# Side-chain changes in a minibinder against a phosphopantetheine-binding domain

The target is a bacterial phosphopantetheine-binding domain. The site studied here is largely helical, with adjoining loops, and mixes hydrophobic side chains with acidic ones.

Target sequence: MSDTTLSEFTLEDLKRVLLAAAGAPDGAGLDGDILDLSFEDLGYDSIALLETVGHVERERGLSLEDSVVAEANTPRLFLEFVNGTVPVARAS

Starting binder, 82 residues: SPPAVEIDLDIVRLGDDRYYVTLTLFRYRTGRAYRLEGRFTAREARRVILAAYLAVGRRAPDPRELLREPRRRIRLVRRAPQ

The binder met the site mainly through its first helix, with additional contacts from two strands. Each variant was built on the best design so far, called the working design, and compared with it. All structures and binding effects were computed, not measured, and could be mistaken.

## R43A

R43, on the binder's helix, hydrogen-bonded to target S63 and the L64 backbone and formed a salt bridge with E65. With R43A in place, the binder was predicted to bind worse. Alanine only grazed target D66, and losing the polar contacts probably explained the drop.

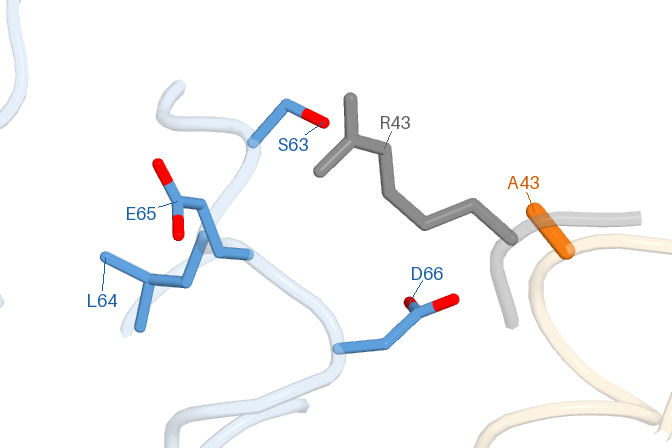
R43A near target S63, L64, E65 and D66, with the old side chain gray, the new one orange and target residues blue. These views use one predicted model apiece and draw its polar contacts as dashes; only those that persist from model to model count as bonds in the text.

## L54A

Further along the helix, binder L54 packed against target S46, V69 and A70. In the model, L54A seemed unfavorable to binding. Alanine reached only A70 and, although neighboring contacts shifted, was probably too small to cover this patch.

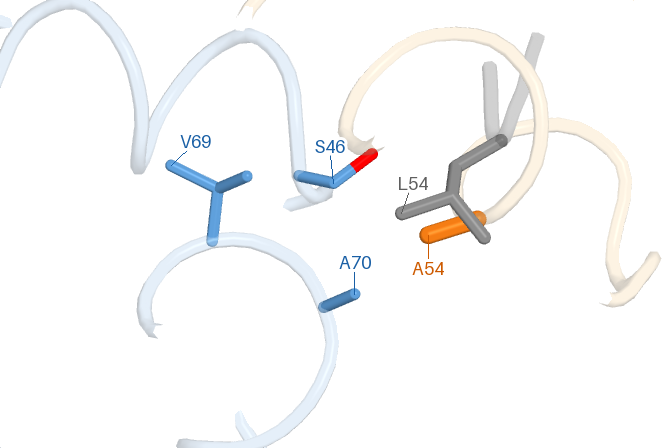
L54A beside target S46, V69 and A70.

## A51L

The binder's helical A51 lay against target S46 and L50, and its backbone hydrogen-bonded to S46. Computationally, the A51L variant bound far worse than the working design. No reliable binding arrangement emerged, suggesting that this close approach left no room for leucine.

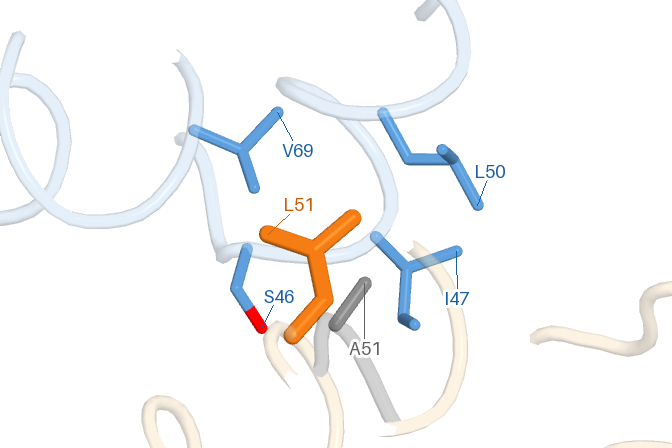
A51L among target S46, I47, L50 and V69.

## A55R

A55, also on the binder's helix, touched target I47 and made a backbone hydrogen bond to S46. With A55R in place, predicted binding improved. Arginine kept those contacts and reached target D45, packing against it and forming a salt bridge. That charge pairing likely outweighed a lost contact between binder L25 and target I47. A55R joined the working design.

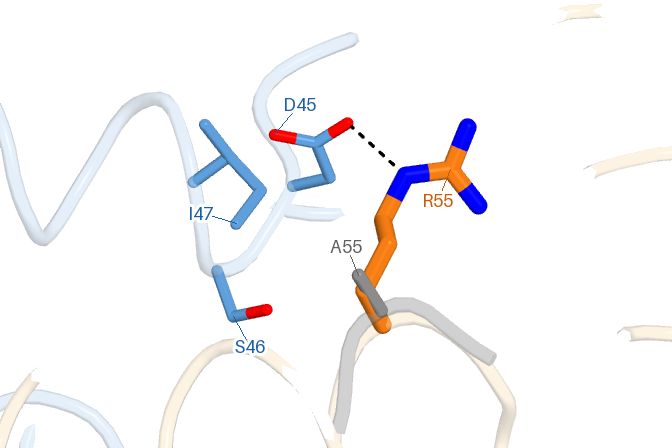
A55R beside target D45, S46 and I47.

## R47Y

In mid-helix, binder R47 packed against target L50, V53, D66 and V69, formed a salt bridge with E57 and hydrogen-bonded to the L64 backbone. R47Y appeared strongly unfavorable to predicted binding. The complex could not be modelled with confidence. A rigid, neutral ring probably could not replace a flexible chain ending in a positive charge.

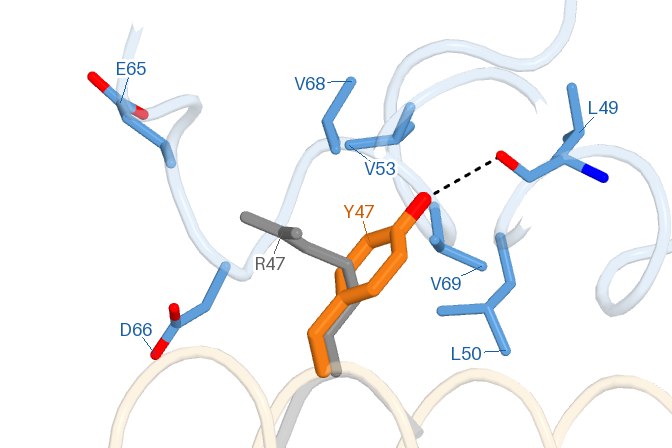
R47Y among target L49, L50, V53, E65, D66, V68 and V69.

## R55K

The binder's new R55 paired with target D45 and also contacted S46 and I47. Computationally, the R55K variant bound comparably to the working design. Lysine reproduced these contacts, and binder L25 regained target I47, so either long, positive side chain seemed to serve. Arginine stayed.

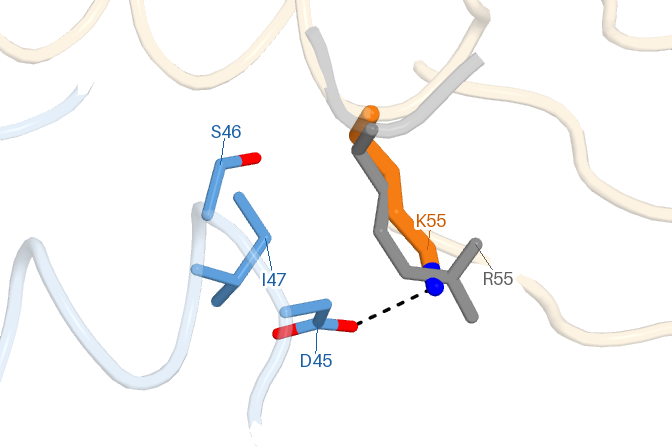
R55K beside target D45, S46 and I47.

## R43L

In the current working design, binder R43 hydrogen-bonded to target S63. With R43L in place, the binder was expected to bind less well. Leucine packed against target D66 but offered no hydrogen bond, suggesting that bulk could not substitute for a polar tip.

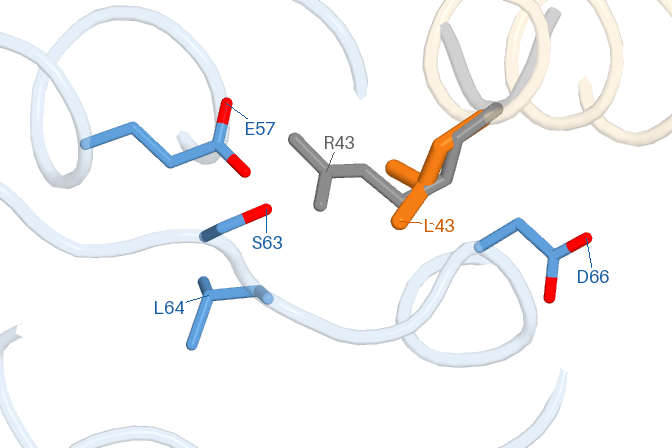
R43L near target E57, S63, L64 and D66.

## R43E and L54N

These changes replaced binder R43, bonded to target S63, and binder L54, resting on target S46, V69 and A70. Together they seemed highly unfavorable to modelled binding, and no dependable pose was found. Glutamate may have been repelled by nearby target acids, and asparagine may have suited the nonpolar patch poorly, but their effects could not be separated.

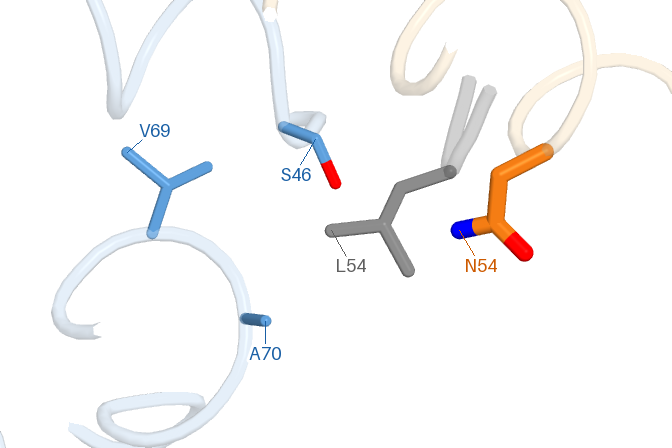
L54N beside target S46, V69 and A70.

## L54T

Binder L54, still against target S46, V69 and A70, was next changed to threonine. Computationally, this variant bound less favorably than the working design. Threonine retained S46 and A70 but missed V69. As with L54A, binder A51 picked up V69, apparently without making up for the shorter side chain.

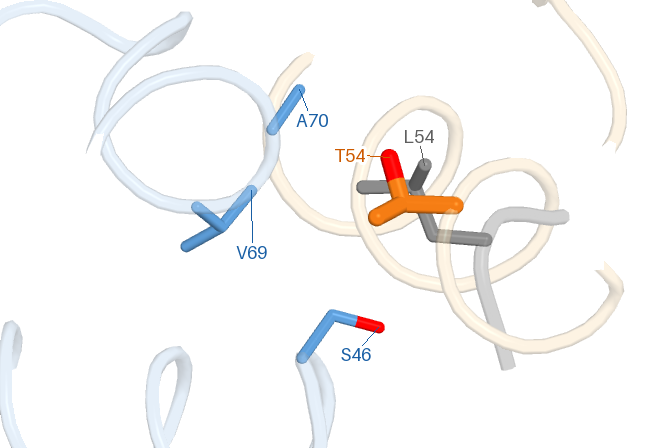
L54T beside target S46, V69 and A70.

## L54Q

Glutamine then replaced the same leucine over target S46, V69 and A70. With L54Q in place, predicted binding was much weaker. Glutamine touched S46 and A70 and hydrogen-bonded to the A70 backbone, but lost V69. The new bond probably did not repay the cost of placing an amide on a largely nonpolar surface.

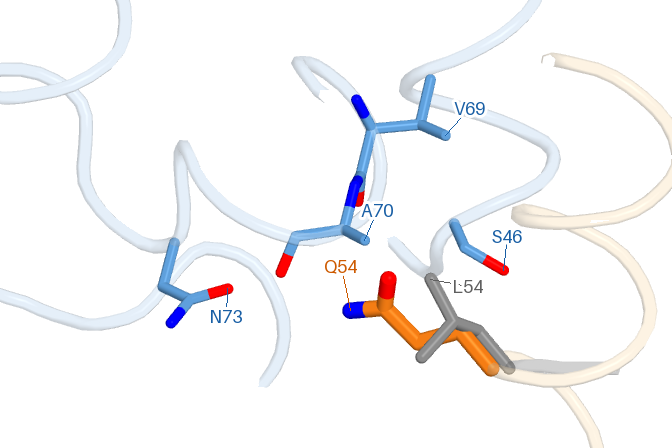
L54Q near target S46, V69, A70 and N73.

## P3I and L50I

Binder P3 lay in a loop with no persistent target contact, while the binder's helical L50 packed against target D66. The pair of changes seemed favorable to predicted binding. I3 still had no lasting contact, whereas I50 kept D66 and added target V69. That extra hydrophobic packing was a plausible cause, though neither change was tested alone. Both were carried forward.

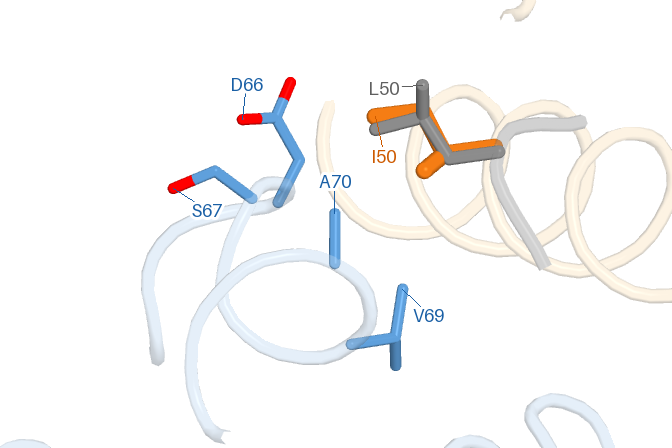
L50I near target D66, S67, V69 and A70.

## L25F

L25, on the binder's second strand, now only brushed target I47. Computationally, the L25F variant bound about as well as the working design. The ring packed against I47, but this added contact brought no evident benefit, and leucine was kept.

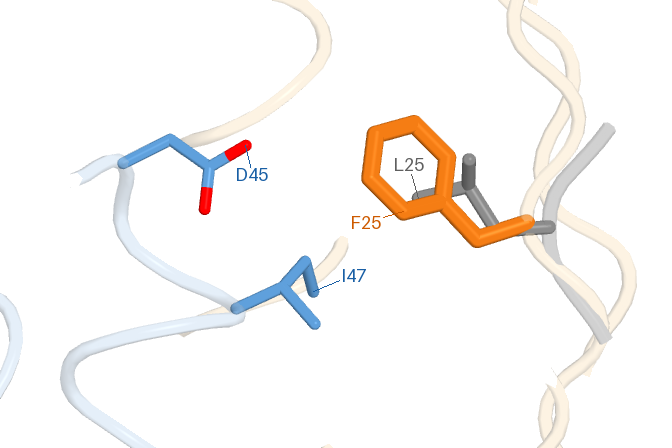
L25F near target D45 and I47.

## R47K

Binder R47 lay along target L50, V53, D66 and V69, with polar links to E57 and the L64 backbone. With R47K in place, the binder was predicted to bind better. Lysine kept both links and gave up target L50 while adding packing on L64 and V68. Binder R43 also gained a hydrogen bond to the target S63 backbone. The slimmer side chain probably fitted better while preserving the charge. R47K entered the working design.

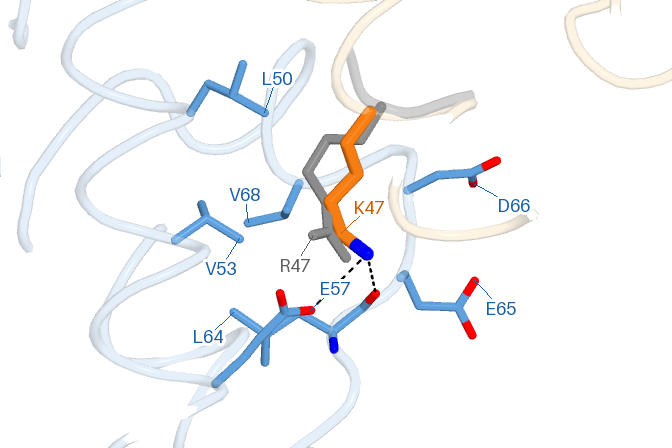
R47K among target L50, V53, E57, L64, E65, D66 and V68.

## L36K and R43K

L36, on the binder's third strand, made glancing contact with target L50 and E51. Binder R43 hydrogen-bonded to the side chain and backbone of target S63 and packed against S63 and E65. Together, L36K and R43K seemed inconsequential for modelled binding. K36 packed on target L50 and formed a salt bridge with E51, while K43 kept the hydrogen bonds and the E65 contact. Each change may have been neutral, or they may have cancelled. Neither was retained.

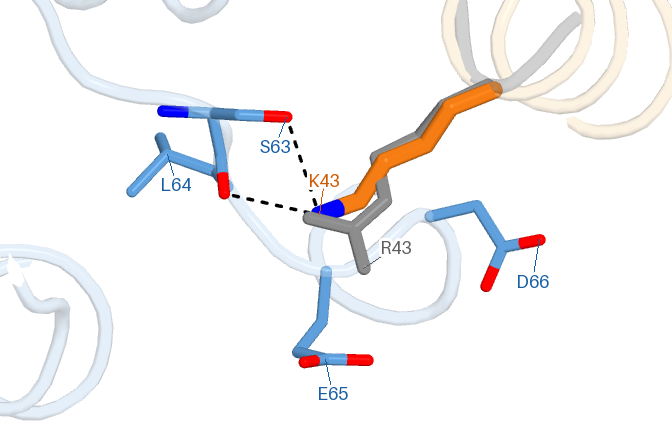
R43K near target S63, L64, E65 and D66.

## R43F and L54V

This variant replaced binder R43, which contacted target S63 and E65, and binder L54, which covered target S46, V69 and A70. Computationally, it bound worse than the working design. F43 packed along target S63, L64 and E65 without hydrogen bonding. V54 lost target V69, as did binder K47, although binder A51 gained it. Either change could have been responsible, since both echoed earlier losses.

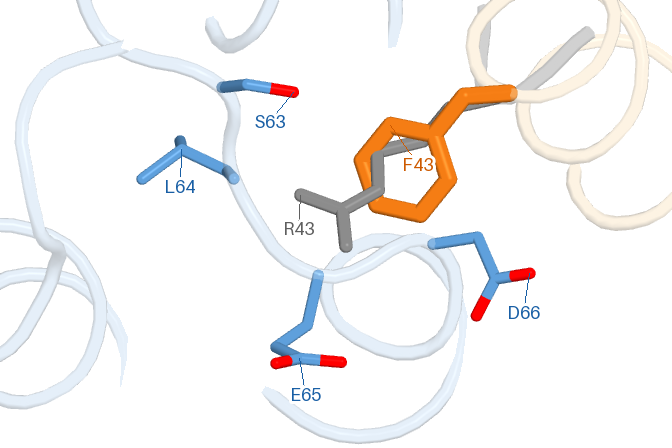
R43F near target S63, L64, E65 and D66.

## L54E

Here glutamate replaced binder L54 against target S46, V69 and A70. With L54E in place, predicted binding fell sharply, and the binder had no well-defined placement. Burying a negative charge on a nonpolar patch within an acidic site was likely costly.

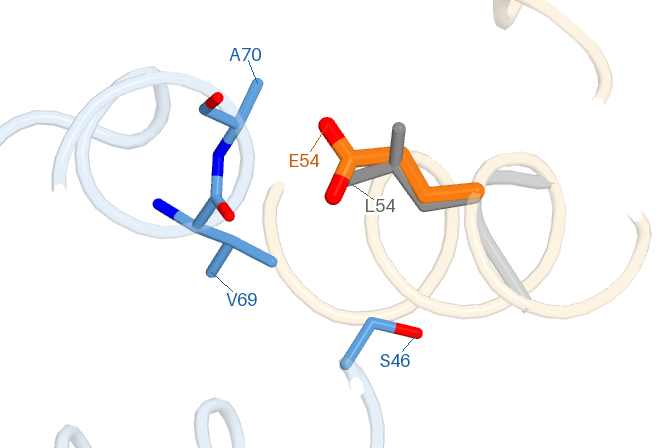
L54E laid onto the earlier design's pose, beside target S46, V69 and A70.

## The final design

The best design carried P3I, R47K, L50I and A55R. It was predicted to bind far better than the start, with a confidently modelled interface.

Final sequence: SPIAVEIDLDIVRLGDDRYYVTLTLFRYRTGRAYRLEGRFTAREARKVIIAAYLRVGRRAPDPRELLREPRRRIRLVRRAPQ

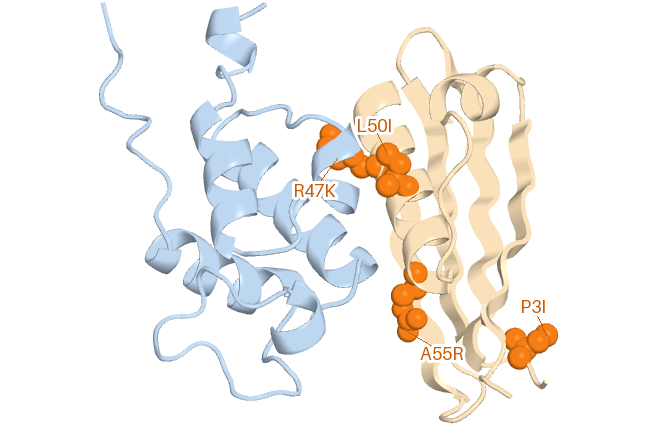
The whole final complex, with the target pale blue, the binder pale orange and side chains that differ from the start as orange spheres.

## What this target wants from a binder

The predictions favored a helix with a nonpolar center flanked by long, positive side chains. Binder position 54 did best with leucine over target V69 and A70, and position 51 with alanine against target S46 and L50. Isoleucine at binder position 50 added contact with V69, though its benefit was seen only alongside P3I.

Around that center, the models favored lysine at binder position 47, reaching target E57, and arginine or lysine at 55, pairing with target D45. Position 43 suited a hydrogen-bond donor for target S63: arginine, or possibly lysine. Binder R27, Y34 and R46 contacted target D45, E51 and D66, respectively, but were never varied.

The predictions argued against bulk at binder position 51, tyrosine at 47, nonpolar replacements at 43, and shorter, polar or acidic residues at 54. Added contacts from the strands brought no clear predicted gain.